Target, a thioredoxin-like fold domain-containing protein from Pseudomonadota: MNRRTFVVAGLLVGSMRLPAQAASALEVIYIGGSDCQPCKAWKNKYKAQWLASAEYRQVTWIEVEPPKLKEAYQERFWPGDLKPILDQLPRKSGTPRFLVVLDGKVVANELGVSHWTRIVEVLRKQLA

Starting design, a 64-residue minibinder: QLPYGREPYYYHRVAVALAREGLRGDRRAAREALEYIEYYEREYPQYPSEQLAEFYREVKRALA

Folding the sequences together gives this model.
Amino acid sequence: MNRRTFVVAGLLVGSMRLPAQAASALEVIYIGGSDCQPCKAWKNKYKAQWLASAEYRQVTWIEVEPPKLKEAYQERFWPGDLKPILDQLPRKSGTPRFLVVLDGKVVANELGVSHWTRIVEVLRKQLA
Amino acid sequence: QLPYGREPYYYHRVAVALAREGLRGDRRAAREALEYIEYYEREYPQYPSEQLAEFYREVKRALA
């Protein structure tokens, strides 16, 4: 028995067996900016409900929100291991933008506050 | 440390998975979630995560 193979990710070489390998690699990426008024509108209307939702607790929630929305798609503001996701986007402009990513593939891409409910619907389908 | 241990999304995803298992009653997963979140917050302050901060508080409370 080697329990260390389950917890090795922070320290170790060798095989990494993680609970996340058994669970879906489902993430939601929010792309915004601190100066983005529609982003503030989404936060005012939906964020509290989102943070309280069962879906939020089941996915990895990533916020890419630099001080200026025009910088939202610059690589330096993205976690480096999410660059392949950024590279998949047909348009690198517009905020707020929401992505659903399943196992490294963008399966939903919605721009704007009014399209947020489409993200929730996609998540409910993936998590069903 | 290991080269792949510098990837912030990886630690974020693993920490979420461990925190969820910890909150379901797996105390070992709960302790490990705290370690992953602490490492993430120390090494990647440029990518703060409200989600991980919430899980950290919940897991600490569950282990108390």

The site spans the target's strand residues Glu27 and Thr60 to Ile62, helical residues Tyr56 to Gln58, and the stretch from Trp78 to Leu82. The binder meets it mainly with helices 1 and 3 and a loop carrying Tyr47. All structures and binding effects here are computed, and would need experiments to confirm them.

Each round makes one substitution in the parent, the best design up to that point.

## Round 1: E35R

E35R is predicted to stabilize the complex and enters the parent. Neither glutamate nor arginine at this helix 2 position keeps a steady contact with the target. The charge reverses and the pose shifts, but no direct interaction explains the gain.

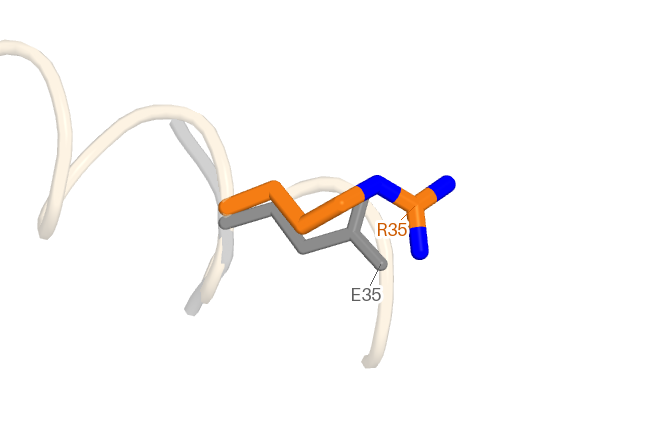
E35R, with no target residue close enough to draw; close-ups show the old side chain in gray, the new in orange and target residues in blue. Only one of the repeated predictions is pictured each time, with dashes for its possible hydrogen bonds; some don't hold up in repeat predictions, and the text doesn't count them.

## Round 2: H12E

With H12E, predicted binding is much weaker. His12, in helix 1, packs against the target's Thr60 and Ile62, whereas the glutamate variant cannot be placed with confidence. A carboxylate may be a poor substitute for a ring on this partly hydrophobic strand, though the uncertain pose leaves that tentative.

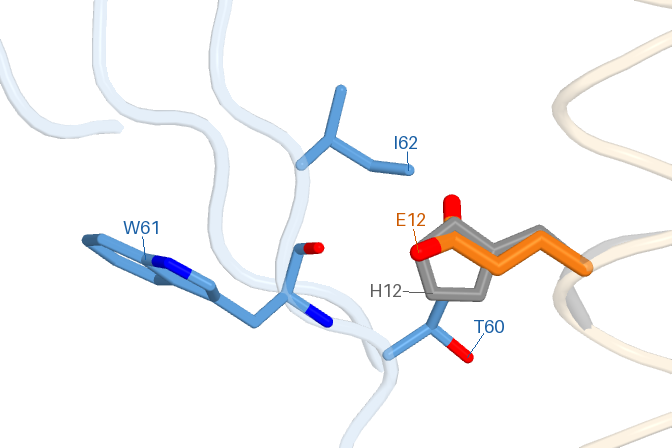
H12E laid onto the parent's pose, with target Thr60, Trp61 and Ile62.

## Round 3: R20F

R20F comes out behind in the prediction. Arginine and phenylalanine at this helix 1 position both rest against the target's Gln58, so no lost contact accounts for it. A flexible, polar side chain may suit that neighbor better than a hydrophobic ring.

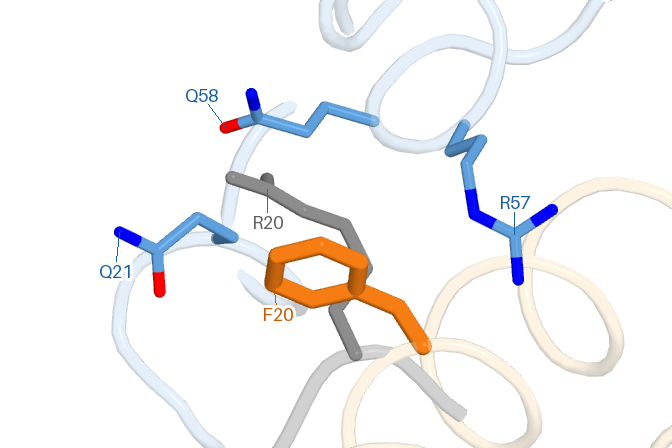
R20F beside target Gln21, Arg57 and Gln58.

## Round 4: Y11W

Y11W is predicted to destabilize the complex considerably. Neither ring holds a steady target contact from this spot in helix 1, but the binder repositions and its Tyr47 loses a hydrogen bond to the backbone of target Trp78. The larger indole may disturb the interface indirectly.

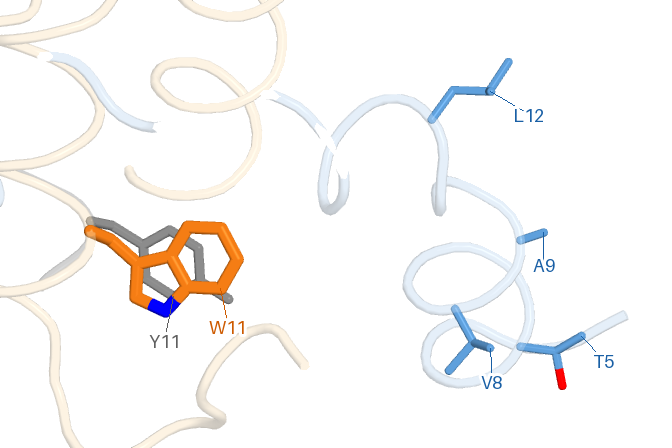
Y11W with target Thr5, Val8, Ala9 and Leu12.

## Round 5: R42Q

R42Q leaves predicted binding about the same, and the parent stays. The pose moves, but neither side chain at this helix 2 position engages the target steadily, so the positive charge appears dispensable.

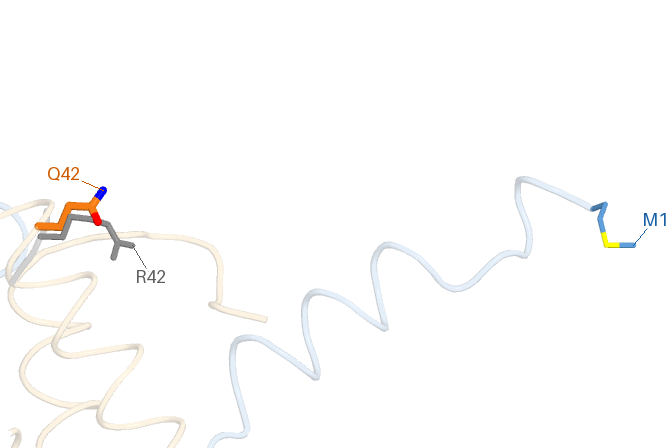
R42Q with target Met1.

## Round 6: E41Q

Predicted binding is stronger with E41Q, which joins E35R in the parent. An amide replaces a carboxylate in helix 2 and the pose adjusts, with no lasting target contact before or after. Both retained substitutions remove a negative charge from this helix, but the contacts do not show why that would help.

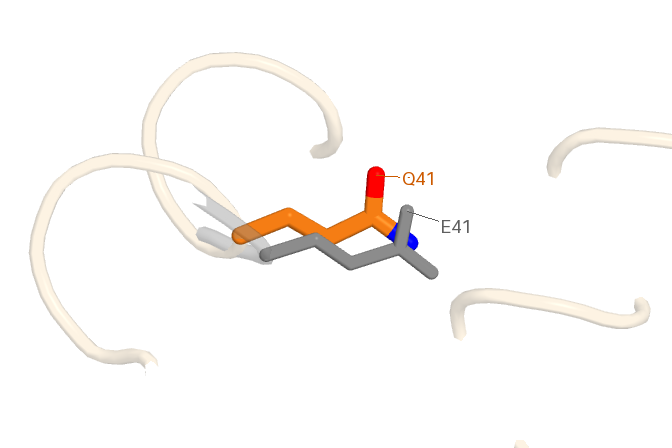
E41Q, with no target residue near enough to draw.

## Round 7: E7L

E7L is predicted to destabilize the complex. Glu7, in the loop before helix 1, only grazes the target's Asp81, and leucine does the same from a shifted pose. Removing the acid is evidently not enough when a bulky hydrophobe takes its place and finds little to pack on.

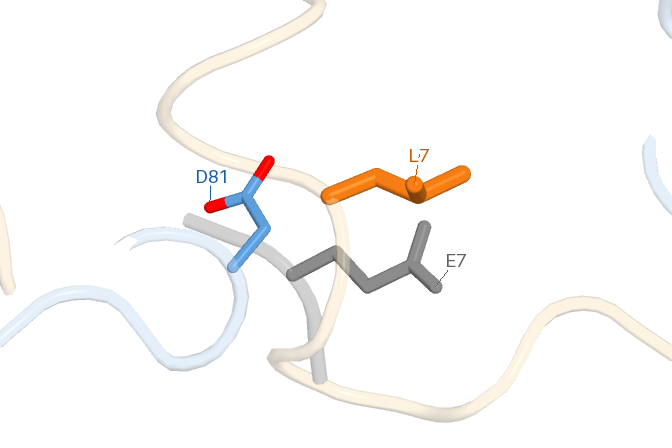
E7L next to target Asp81.

## Round 8: R20Y

R20Y comes out far behind in the prediction. In the current parent, Arg20 hydrogen-bonds to the backbone of target Arg57 and packs on Gln58; tyrosine keeps only the packing. As the binder moves, its Tyr9 also leaves target Thr60 and its Arg13 leaves target Ala25. Both aromatics fare worse here, suggesting that arginine's reach and flexibility matter.

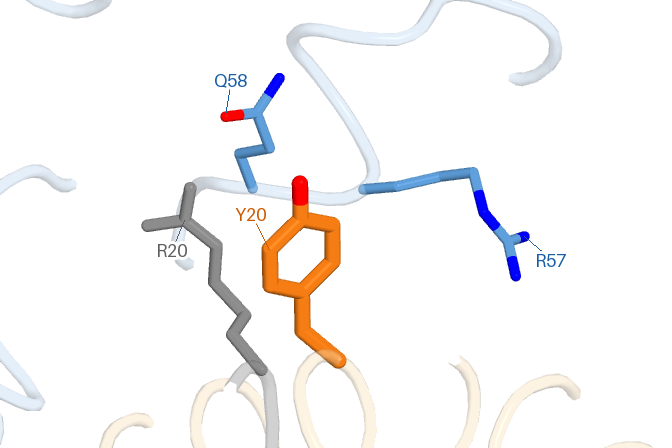
R20Y beside target Arg57 and Gln58.

## Round 9: Y39V

Predicted binding is weaker for Y39V. The pose changes, though neither residue has a steady target contact. Valine is smaller and less favorable in helices, so the cost may lie in the binder's own helix 2.

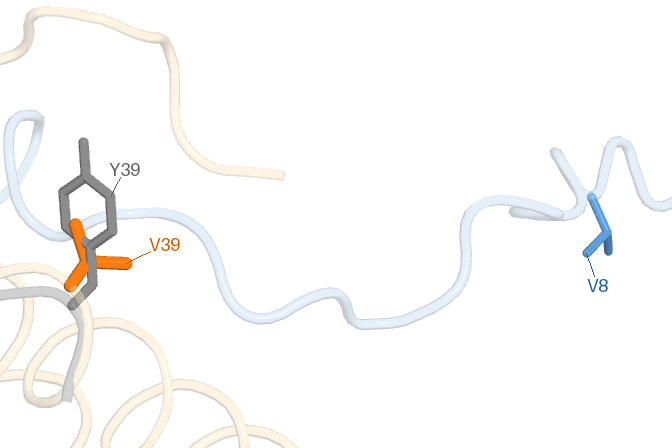
Y39V with target Val8.

## Round 10: E7D

E7D comes out behind in the prediction. Where glutamate only brushes the target's Asp81, the shorter aspartate packs against it, bringing like charges together. The pose shifts, separating binder His12 from target Ile62 and binder Arg13 from target Ala25. Repulsion is a plausible cause.

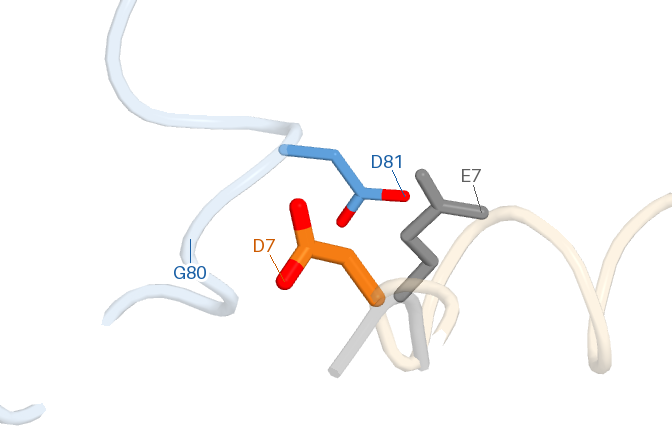
E7D next to target Gly80 and Asp81.

## Round 11: Y10K

Y10K is predicted to destabilize the complex. The backbone hydrogen bond from this helix 1 position to target Asp81 survives a change in pose, but lysine forms no salt bridge with that acid. The contacts leave the loss unexplained; the tyrosine ring may help support the start of the helix.

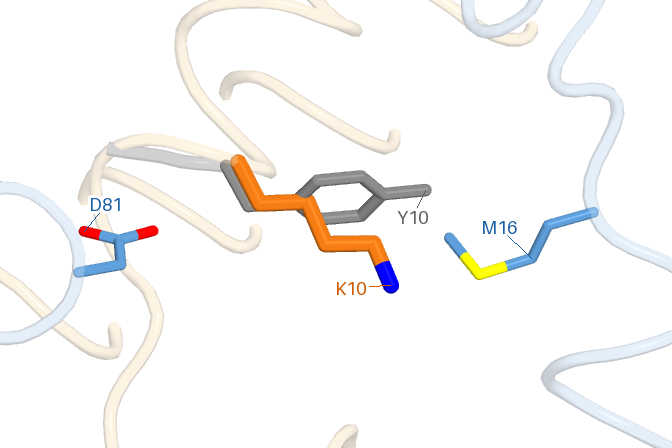
Y10K with target Met16 and Asp81.

## Round 12: Y47M

With Y47M, predicted binding is far weaker. From its loop, Tyr47 packs on the target's Trp78 and Pro79 and hydrogen-bonds to the Trp78 backbone. Methionine, lacking both ring and hydroxyl, keeps only the Pro79 contact. The altered pose gives binder Arg13 a salt bridge with target Glu27, which apparently cannot compensate.

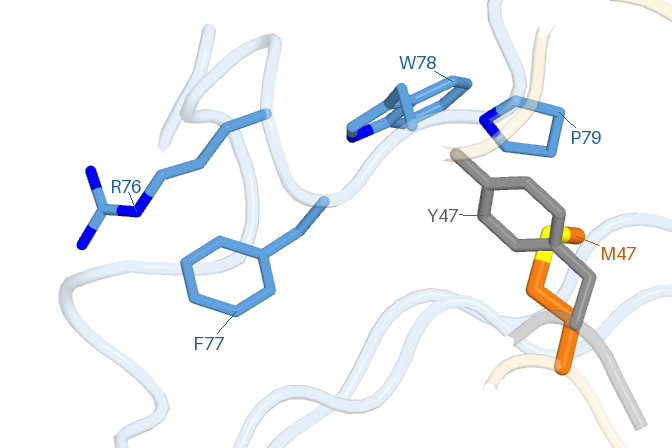
Y47M against target Arg76, Phe77, Trp78 and Pro79.

## Round 13: Y36L

Y36L is predicted to destabilize the complex markedly. Tyr36, in helix 2, lightly touches the target's Leu11 and Leu12, while leucine makes no steady contact. The binder resettles, gaining a backbone hydrogen bond from its Glu7 to target Asp81, but losing Tyr9's packing on target Thr60 and Tyr47's bond to target Trp78. The ring may matter chiefly for holding other binder residues in position.

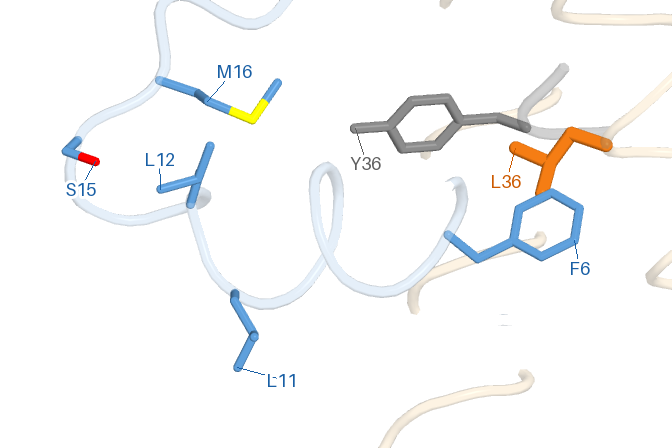
Y36L with target Phe6, Leu11, Leu12, Ser15 and Met16.

## Round 14: E54R

E54R comes out level in the prediction and is not kept. In helix 3, Glu54 hydrogen-bonds to the target's Tyr56; after a shift in pose, arginine bonds to the backbone of target Leu51 instead. One polar contact seems to stand in for the other.

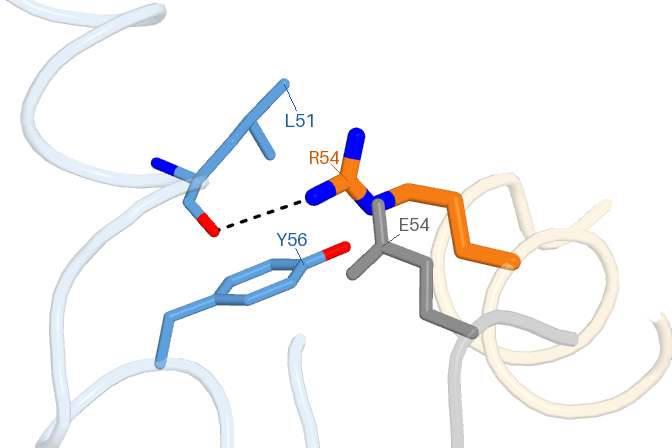
E54R with target Leu51 and Tyr56.

## Round 15: E7G

E7G comes out ahead in the prediction and is carried forward. Glutamate's glancing contact with target Asp81 gives way to a backbone hydrogen bond, although binder Tyr9 slips off target Ile62 as the pose adjusts. Given the leucine and aspartate results, the benefit probably comes from shedding bulk and charge together, letting the loop's backbone approach Asp81.

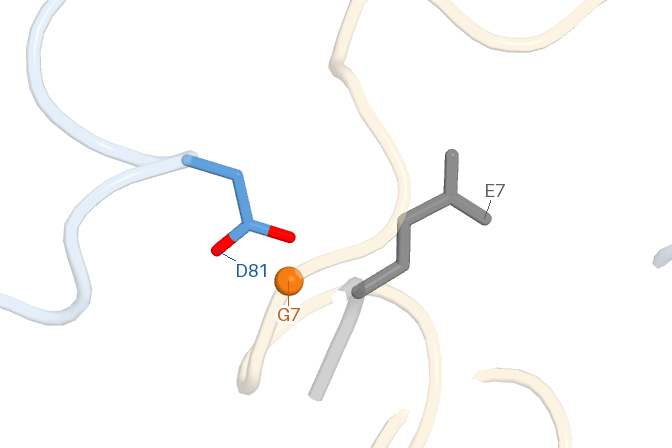
E7G next to target Asp81.

## Round 16: R13K

Predicted binding is essentially unchanged by R13K, so Arg13 stays in helix 1. Arginine packs on the target's Ala25, and lysine on Glu27 and Thr60. In the new pose, binder Tyr9 trades target Thr60 for Ile62 and Asp81, binder His12 loses target Ile62, and binder Arg20 gains a hydrogen bond to the target's Gln58 backbone. These exchanges appear to cancel.

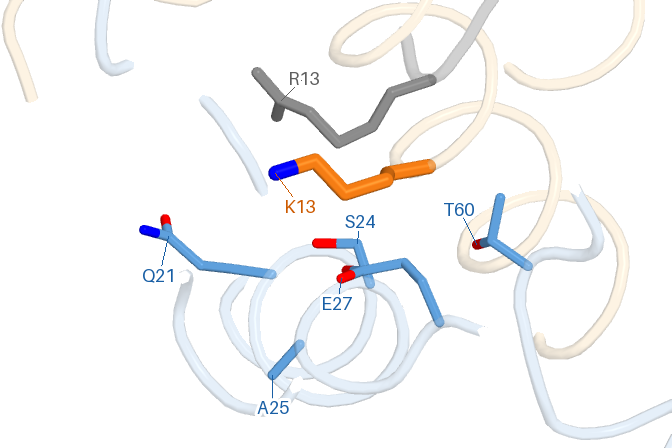
R13K with target Gln21, Ser24, Ala25, Glu27 and Thr60.

## The resulting design

The best design carries E7G, E35R and E41Q: QLPYGRGPYYYHRVAVALAREGLRGDRRAAREALRYIEYYQREYPQYPSEQLAEFYREVKRALA

It comes out far ahead of the starting design in the prediction, with a confidently modelled interface.

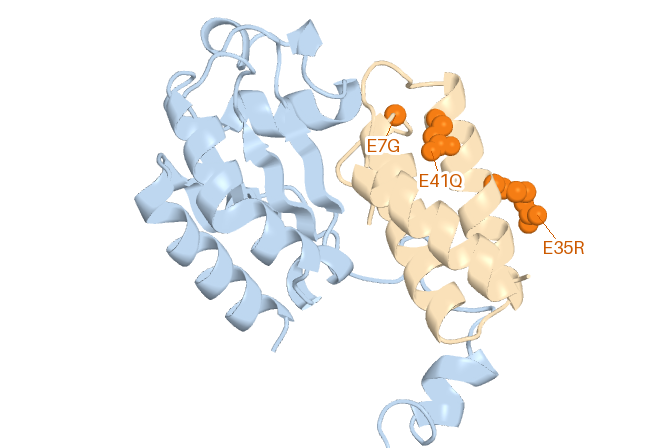
The final complex, with the target in pale blue, the binder in pale orange and the side chains that differ from the start as orange spheres.

## What this target wants

The predictions favor a binder that offers backbone hydrogen bonds to target Asp81, here from Gly7, Tyr9 and Tyr10. Glycine is preferred at binder position 7, over an acid or leucine. Binder Tyr47 supplies the ring and hydroxyl that suit target Trp78 and Pro79, His12 covers target Thr60 and Ile62, and Arg20 provides a long, polar side chain beside target Gln58.

Other modelled contacts are never tested by substitution. Binder Tyr9 hydrogen-bonds to target Glu27 and packs on Thr60 and Leu82, while binder Tyr4 and Pro8 lie against target Pro84 and Pro79, respectively. In helix 3, Gln51 bonds to the backbone of target Tyr56, Val59 and Trp61, and Phe55 and Glu58 meet target Arg57 through packing and a salt bridge.

Binder position 13 tolerates lysine, 42 glutamine and 54 arginine, and the predictions prefer Arg35 and Gln41 to glutamates for reasons the contacts do not reveal. They disfavor glutamate at 12, aromatics at 20 and methionine at 47. They also favor keeping binder tyrosines 10, 11, 36 and 39: even with little direct side-chain contact, each replacement tried weakens predicted binding.